# Shaping a nanobody against a HicB-like antitoxin

The target is a HicB-like antitoxin domain-containing protein from unclassified Desulfobacteraceae, and the sequence may cover just one domain. The site spans strands, adjoining loops and a helical face, mixing hydrophobic and acidic side chains.

Target sequence: MLQNYPVNIIPDENSTVIACFPDVPEAMTVGTDEANALEWAQDALVVALSSYMDDRRDIPEPSFPEPGQKTVPLPSSFAVKLKIYQTKHHQIIKEAA

Starting nanobody: QVQLVEYGGGSVQAGGYLRLSCVASGSISSFNLNGWYRQAPGKERELVASINRGGSILYADSVKGRFTISRDNAKNTVYLQMNSLKPEDTAVYYCAAIVNREELKKYWGQGTQVTVSS

Backbone model:
């Protein structure tokens, strides 16, 4: 099952914060506070990982979370799509080697 | 090196409108996040609106329904359409961009003054 990606919350301006993903640098959003940023972070992650599939790239796997680090789950239907893509993608790479 | 230049500031009566532009020296499609911030005299700089690489948008509650952020990748420009302006919107408005390559970097424009008179 794919998967909870670790997310970092970084100060922005005043009370706003940035959510970013160490494993998926393209995924980033801002929020009015941590809860709001985490709420939008899932969409940012989905969009970024969709671009990996569009570009025929290997999907970055989630790192093991550091102590105290929060994670963001993928929506179930998207996780299934991603797993199917990744399985087929690895077969193509293995056959080309 | 990213350079951002804001245009479109000025003075307007309450209830009026302005459109701000932020022209970037690099391709804005490579930016992870674009935002408009503002700073009124004696206040901290605050987020007004942001748009991420995927097109998701956030607005501050104080401007929601009145302001619209958008971008035109072909012109390397981020816009802020400001409608139904209030004296409380008076501030220096800054364009910002965040790029996450080897490390996260935030870039700022020089700011443009918006003054809304009652």
């Amino acid at each position: 099952m794919l998967q909870n990606y670790p997310v970092n919350i970084i100060p922005d301006e005043n009370s706003t914060v940035i959510a970013c993903f160490p494993d998926v640098p393209e995924a980033m959003t801002v929020g009015t506070d941590e809860a709001n940023a985490l709420e939008w972070a899932q969409d940012a992650l989905v969009v970024a990982l969709s671009s990996y599939m569009d570009d025929r790239r290997d999907i970055p796997e989630p790192s093991f979370p550091e102590p105290g680090q929060k994670t963001v789950p993928l929506p179930s239907s998207f996780a299934v799509k991603l797993k199917i893509y990744q399985t087929k993608h690895h077969q193509i790479i293995k056959e080309a080697a | 090196q990213v350079q951002l230049v804001e245009y479109g500031g000025g003075s307007v009566q309450a209830g009026g409108y302005l459109r701000l532009s932020c022209v970037a020296s690099g391709s804005i499609s490579s930016f992870n996040l674009n935002g408009w911030y503002r700073q009124a005299p004696g206040k901290e700089r605050e987020l007004v609106a942001s748009i991420n690489r995927g097109g998701s948008i956030l607005y501050a509650d104080s401007v929601k329904g009145r302001f619209t952020i958008s971008r035109d990748n072909a012109k390397n420009t981020v816009y802020l359409q400001m409608n139904s302006l209030k004296p409380e919107d008076t501030a220096v408005y800054y364009c910002a961009a965040i790029v996450n390559r080897e490390e996260l970097k935030k870039y700022w424009g020089q700011g443009t003054q918006v003054t809304v008179s009652s």

Every structure and outcome here is computed, and none is measured. Numbering runs sequentially along each chain, without an antibody scheme. All mutations are in the nanobody, and each variant is built from and compared with the incumbent, the best design so far.

## Variant 1

Q: What does p.Asn32Leu do in CDR1?

A: Predicted binding is reduced. Asn32 hydrogen-bonds to the backbone of target Pro25 and lies against Met28. A leucine side chain cannot make that bond, which may matter here, though the variant has no reliable pose to inspect.

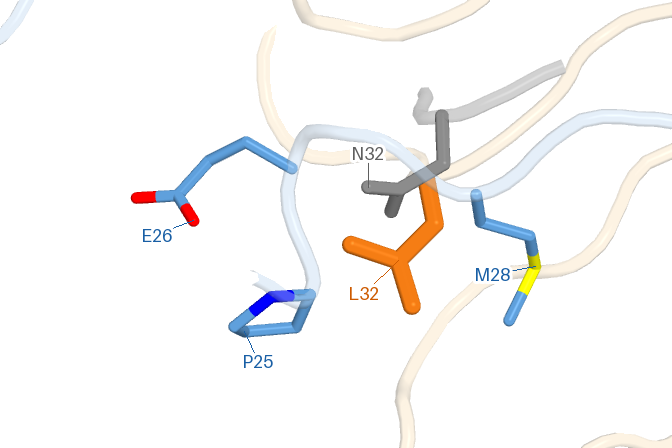
The site of p.Asn32Leu near target Pro25, Glu26 and Met28, with the old side chain gray, the new one orange and target residues blue. Throughout, dashed lines are the polar contacts of just the one model drawn; only those that persist from model to model count as bonds in the text.

## Variant 2

Q: How does p.Ser56Gly + p.Leu58Asn fare in CDR2?

A: Predicted binding is greatly reduced. Ser56 has no consistent partner, whereas Leu58 covers target Val30, Gly31 and Thr32. Short, polar asparagine may cover them poorly, but the placement is uncertain and neither mutation is isolated.

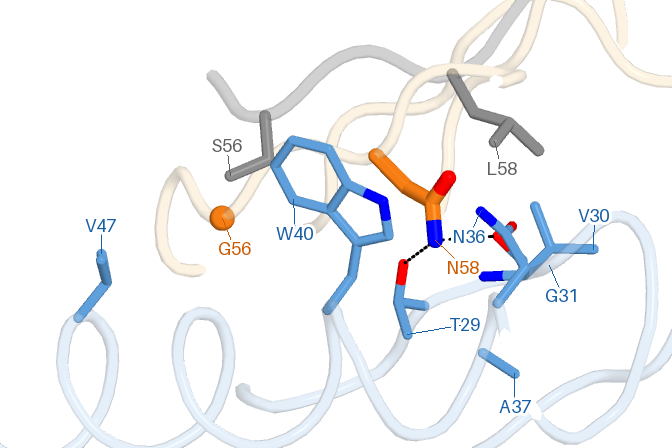
The p.Ser56Gly + p.Leu58Asn sites with target Val30, Gly31, Trp40 and Val47.

## Variant 3

Q: What follows from p.Gly54Phe + p.Leu58Met + p.Lys106Asn?

A: The result is sharply reduced predicted binding, with no dependable pose. A ring appears where Gly54 grazes target Val47, Leu58's packing partner set meets a more flexible chain, and CDR3 loses the charge that pairs with target Asp12 and Glu13. Any of these could contribute.

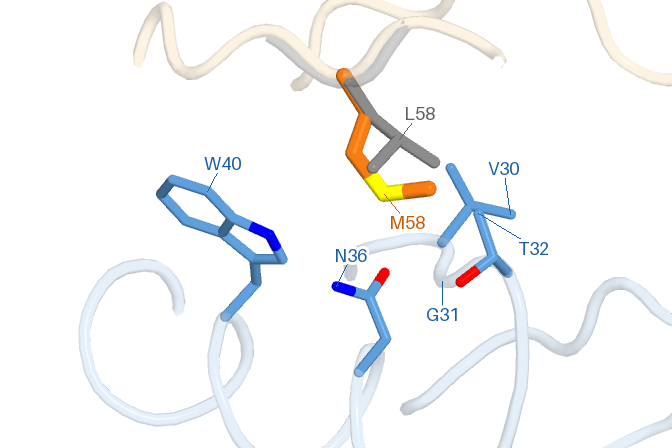
The p.Leu58Met mutation, overlaid on the earlier pose, near target Val30, Gly31 and Thr32.

## Variant 4

Q: What is the effect of p.Asn32His + p.Ser50Met + p.Asn52Trp?

A: Predicted binding is much reduced. The two asparagines hydrogen-bond to the target backbone at Pro25 and Met28, and Ser50 brushes target Val30. Three larger side chains may crowd this close approach, although no trustworthy pose confirms it.

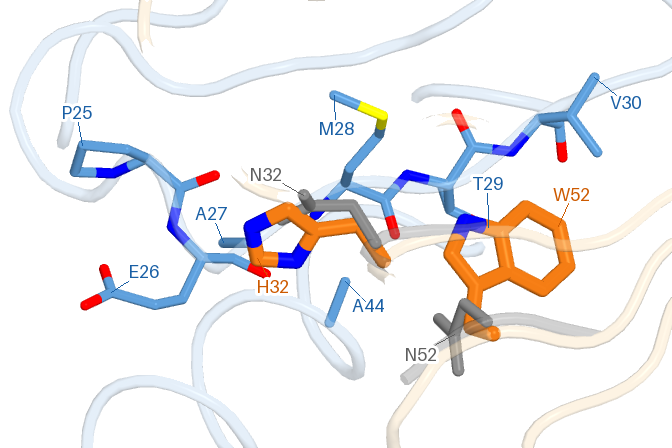
The p.Asn32His + p.Asn52Trp mutations, overlaid on the earlier pose, along target Pro25 to Val30.

## Variant 5

Q: What happens with p.Leu33Gln + p.Asn100His?

A: They leave predicted binding reduced and the pose unresolved. Leu33 rests on target Met28, Thr29 and Val30, and Asn100 also meets Met28. Polar glutamine plausibly suits this largely hydrophobic patch less well, but histidine may share the responsibility.

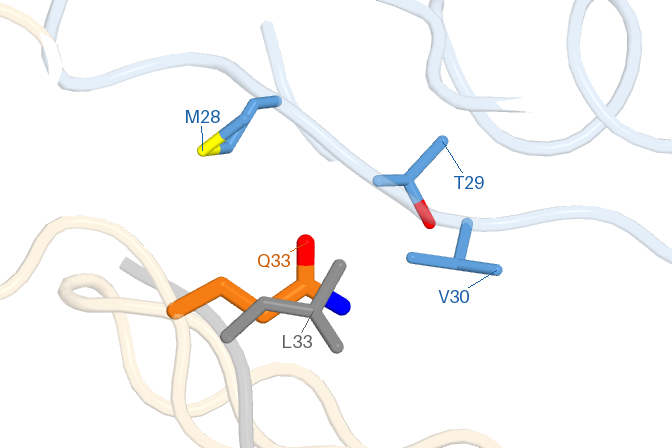
The p.Leu33Gln site beside target Met28, Thr29 and Val30.

## Variant 6

Q: How does CDR2 respond to p.Gly54Asn + p.Leu58Asp?

A: Predicted binding is heavily reduced. Aspartate puts a negative charge where Leu58 covers target Val30 to Thr32, and asparagine adds bulk near target Val47. Either could be costly, and the model offers no firm placement.

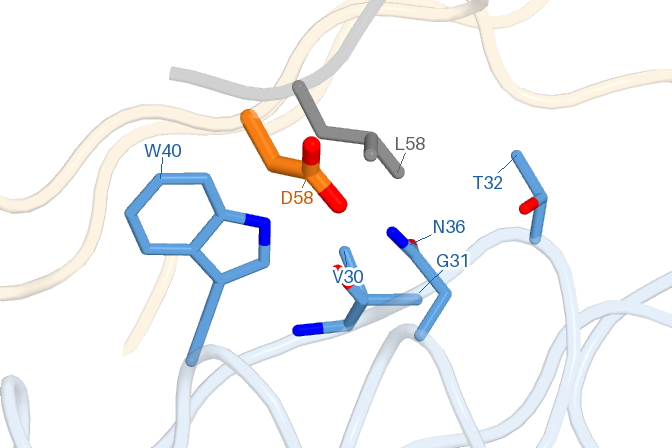
The p.Leu58Asp site near target Val30, Gly31, Thr32 and Trp40.

## Variant 7

Q: What comes of p.Asn52Ser + p.Gly54Ala in CDR2?

A: Predicted binding is reduced. Ser52 only skims the target, losing Asn52's bond to the Met28 backbone, while Ala54 contacts target Glu26 and Ala48. Framework Arg45 gains bonds to target Glu13 and Asn14, but nanobody Tyr37 and Leu58 lose packing. The gains apparently fail to cover the losses.

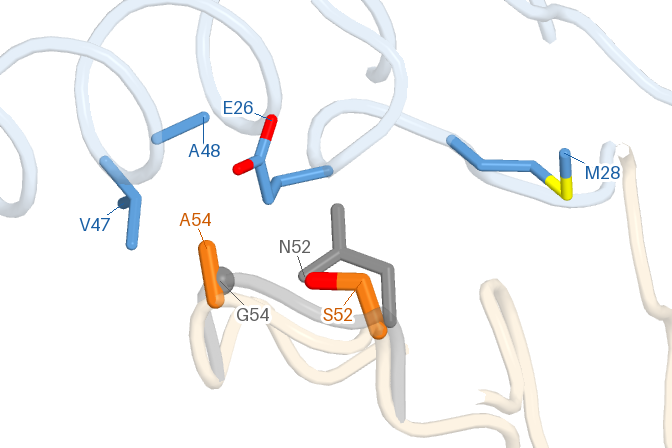
The p.Asn52Ser + p.Gly54Ala sites near target Glu26, Met28 and Ala48, with the old binder overlaid on the new pose.

## Variant 8

Q: What does p.Lys106His do in CDR3?

A: With histidine, predicted binding is reduced and no convincing pose emerges. Lys106 forms salt bridges with target Asp12 and Glu13. Histidine is shorter and mostly neutral, so it probably cannot replace them.

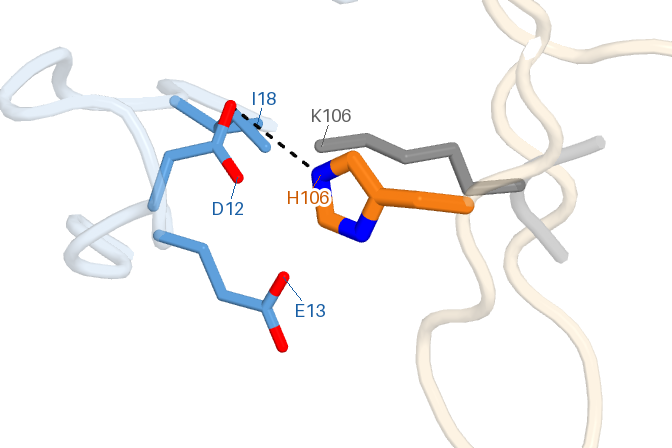
The p.Lys106His site beside target Asp12, Glu13 and Ile18.

## Variant 9

Q: How does p.Asn52Ser + p.Leu58Gln + p.Asn100Leu fare?

A: Predicted binding is greatly improved, and this variant becomes the incumbent. Gln58 leaves the target strand for the helix, hydrogen-bonding to Trp40 and Asp43 and lying against Trp40. In CDR3, Leu100 keeps target Met28 and adds Cys20, both suitable partners for a hydrophobic chain.

Ser52 makes only light contact, but Gly54 gains a backbone-to-backbone bond with target Glu26. Arg45 again engages target Glu13 and Asn14 as Tyr37 lets go of Asp12 and Glu13. The credit belongs to the three mutations together.

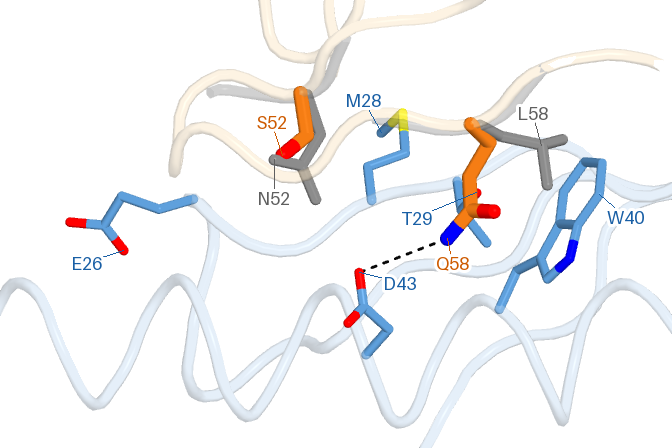
The p.Asn52Ser + p.Leu58Gln sites near target Met28, Trp40 and Asp43, with the old binder overlaid on the new pose.

## Variant 10

Q: What is the effect of p.Asn32Leu + p.Ile98Phe?

A: Predicted binding is improved, so both are carried forward. Leu32 trades a hydrogen bond for packing on target Pro25 and keeps Met28. Phe98 stays on target Ile18 but leaves Met28, while nanobody Leu104 picks up target Ile10 and Met28. Lys106 regains target Glu13, and Gln58 loses its bond to Asp43.

Better hydrophobic packing may explain the gain. Since p.Asn32Leu alone loses in variant 1, either it depends on its neighbors or Phe98 outweighs its cost.

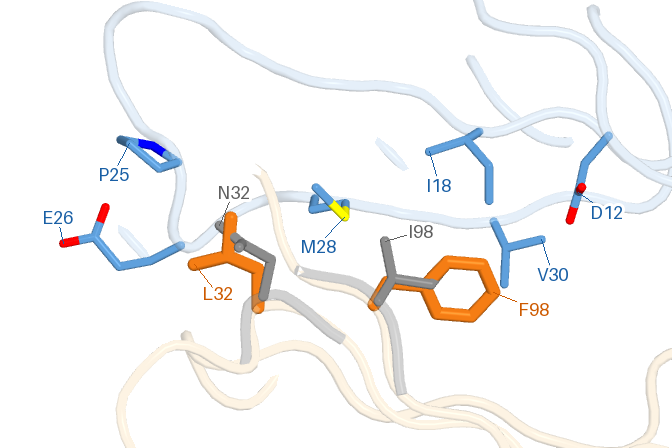
The p.Asn32Leu + p.Ile98Phe sites with target Ile18, Pro25 and Met28.

## Variant 11

Q: What follows from p.Leu33Met + p.Ser52Lys + p.Lys106Tyr?

A: Predicted binding is severely reduced, without a credible pose. The mutations alter Leu33's fit on target Met28 to Val30, put a long charged chain near target Met28, and remove Lys106's salt bridges. The last echoes variant 8, though its share is unknown.

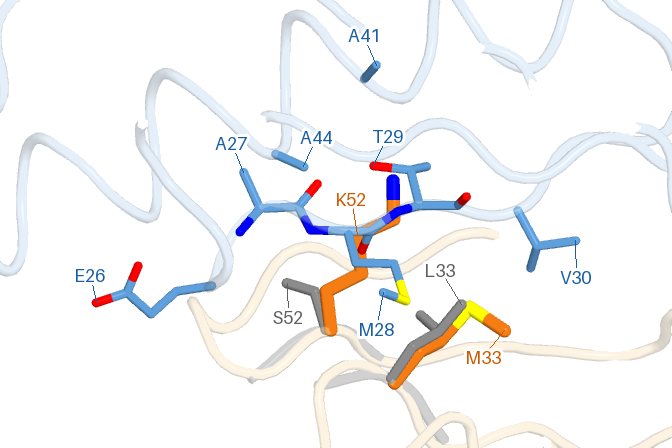
The p.Leu33Met + p.Ser52Lys mutations, overlaid on the earlier pose, along target Glu26 to Val30.

## Variant 12

Q: What does p.Leu104Arg do in CDR3?

A: Arginine brings greatly reduced predicted binding. Leu104 touches target Ile10, Ile18 and Met28, whereas Arg104 keeps only Ile10. Nanobody Glu44, Arg45 and Trp108 also lose contacts, though Gln58 and Phe98 recover some. A charge seems ill suited to this hydrophobic cluster.

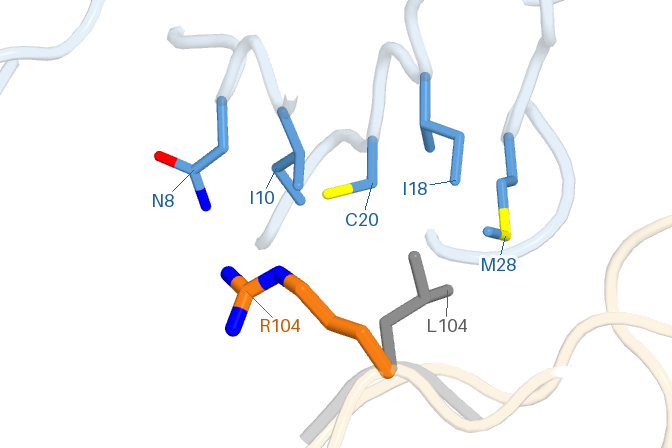
The p.Leu104Arg site among target Ile10, Ile18 and Met28.

## Variant 13

Q: What happens with p.Ser56Gly alone?

A: Predicted binding is improved, making this the incumbent. Ser56 now sits against target Ala44 and Val47, which glycine merely grazes. In exchange, Ser52 hydrogen-bonds to the target Met28 backbone and framework Leu47 reaches target Gly31. Removing the side chain may let CDR2 settle closer, a benefit not seen alongside Asn58 in variant 2.

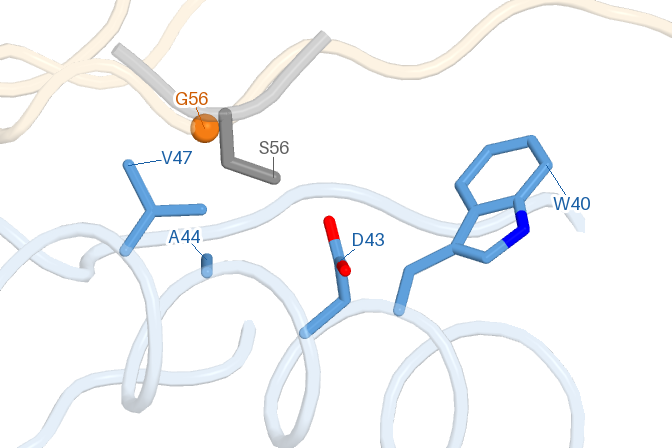
The p.Ser56Gly site facing target Trp40, Asp43, Ala44 and Val47.

## Variant 14

Q: How does p.Leu100Trp fare in CDR3?

A: Predicted binding is essentially unchanged, and Leu100 stays. Tryptophan keeps target Cys20 and exchanges Met28 for Ile10, apparently an even trade of hydrophobic partners.

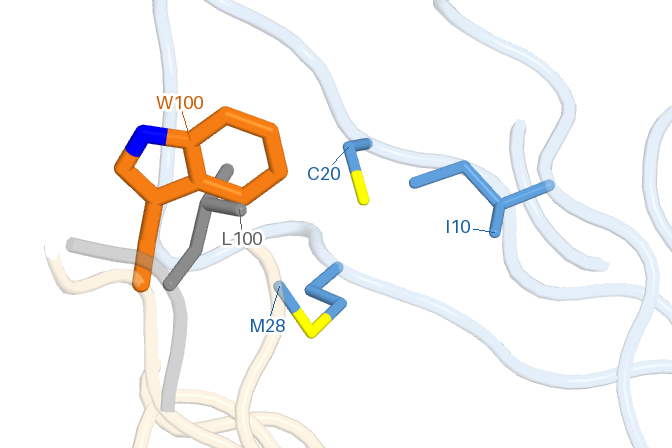
The p.Leu100Trp site with target Ile10, Cys20 and Met28.

## Variant 15

Q: What comes of p.Gly54Lys + p.Gly55Met + p.Leu104Trp?

A: Predicted binding is strongly reduced, and the pose is uncertain. Long chains replace two CDR2 glycines near target Glu26 and Val47, while a large ring replaces Leu104 among target Ile10, Ile18 and Met28. Crowding at either place is plausible.

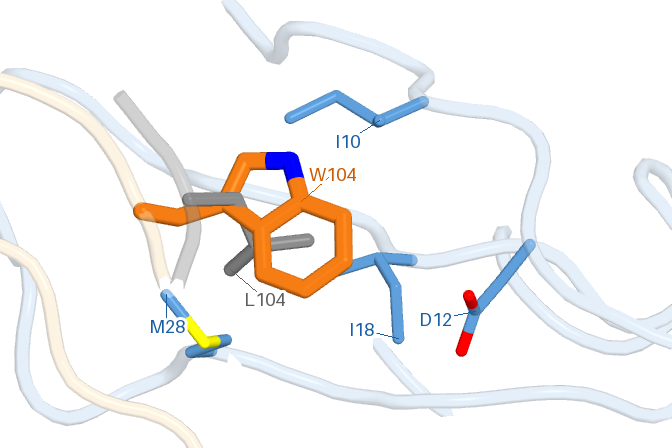
The p.Leu104Trp mutation, overlaid on the earlier pose, near target Ile10, Ile18 and Met28.

## Variant 16

Q: What is the effect of p.Gly54Ile + p.Gln58Tyr?

A: The pair leaves predicted binding much reduced. Ile54 contacts target Glu26, Ala44, Val47 and Ala48 but loses the backbone bond to Glu26. Tyr58 abandons target Trp40 for Val30 and Thr32. The pose shifts, restoring Tyr37's contacts while Leu33, Glu44 and Arg45 lose some of theirs. The added bulk may displace the nanobody.

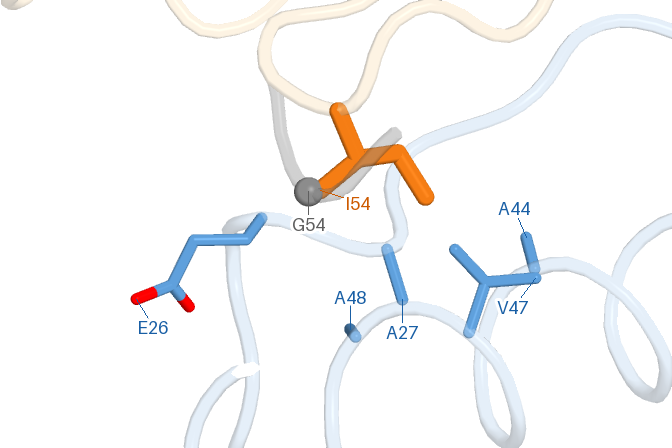
The p.Gly54Ile site with target Glu26, Ala44, Val47 and Ala48.

## Variant 17

Q: What does p.Gly54Ala do on its own?

A: Predicted binding is greatly reduced. Ala54 keeps the backbone bond to target Glu26 and adds packing on Glu26 and Ala48. However, Ser52 loses its bond to target Met28, and Leu100 loses target Cys20. Even a methyl group seems enough to disturb the fit.

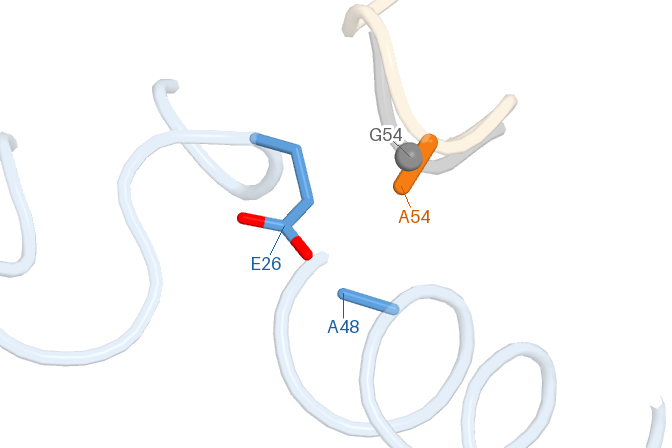
The p.Gly54Ala site beside target Glu26 and Ala48.

## The resulting design

Variant 13 is the overall best, with a confidently modelled interface and predicted binding greatly improved over the start. It carries p.Asn32Leu + p.Asn52Ser + p.Ser56Gly + p.Leu58Gln + p.Ile98Phe + p.Asn100Leu.

Final nanobody: QVQLVEYGGGSVQAGGYLRLSCVASGSISSFLLNGWYRQAPGKERELVASISRGGGIQYADSVKGRFTISRDNAKNTVYLQMNSLKPEDTAVYYCAAFVLREELKKYWGQGTQVTVSS

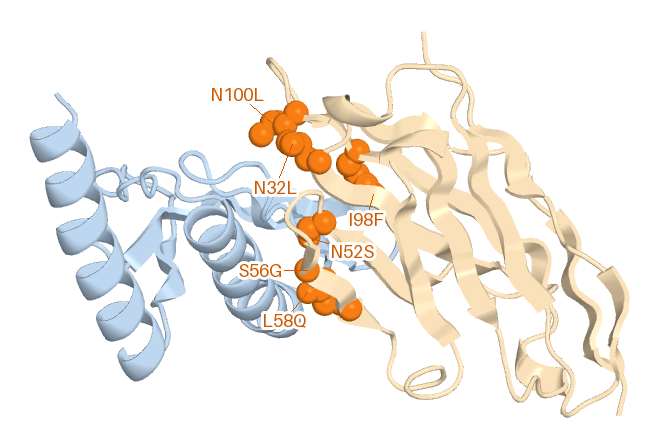
The whole final complex, with the target pale blue, the binder pale orange and side chains that differ from the start as orange spheres.

## What this target wants

The predictions favor hydrophobic side chains at nanobody positions 32, 33, 98, 100 and 104, covering target Ile10, Ile18, Cys20, Pro25, Met28 and Val30. Position 100 accepts leucine or tryptophan. At the acidic edge, they favor positive charge, with Lys106 meeting target Asp12 and Glu13 and Arg45 meeting Glu13.

In CDR2, they favor compact residues: Ser52, Gly54 and Gly56 appear to allow close bonding to the target backbone at Glu26 and Met28. Gln58 lies against target Trp40, though its benefit is never isolated.

The predictions argue against any of the tested side chains at position 54, arginine at 104, and giving up the charge at 106. Extra local contacts appear to be of little value when they cost bonds elsewhere.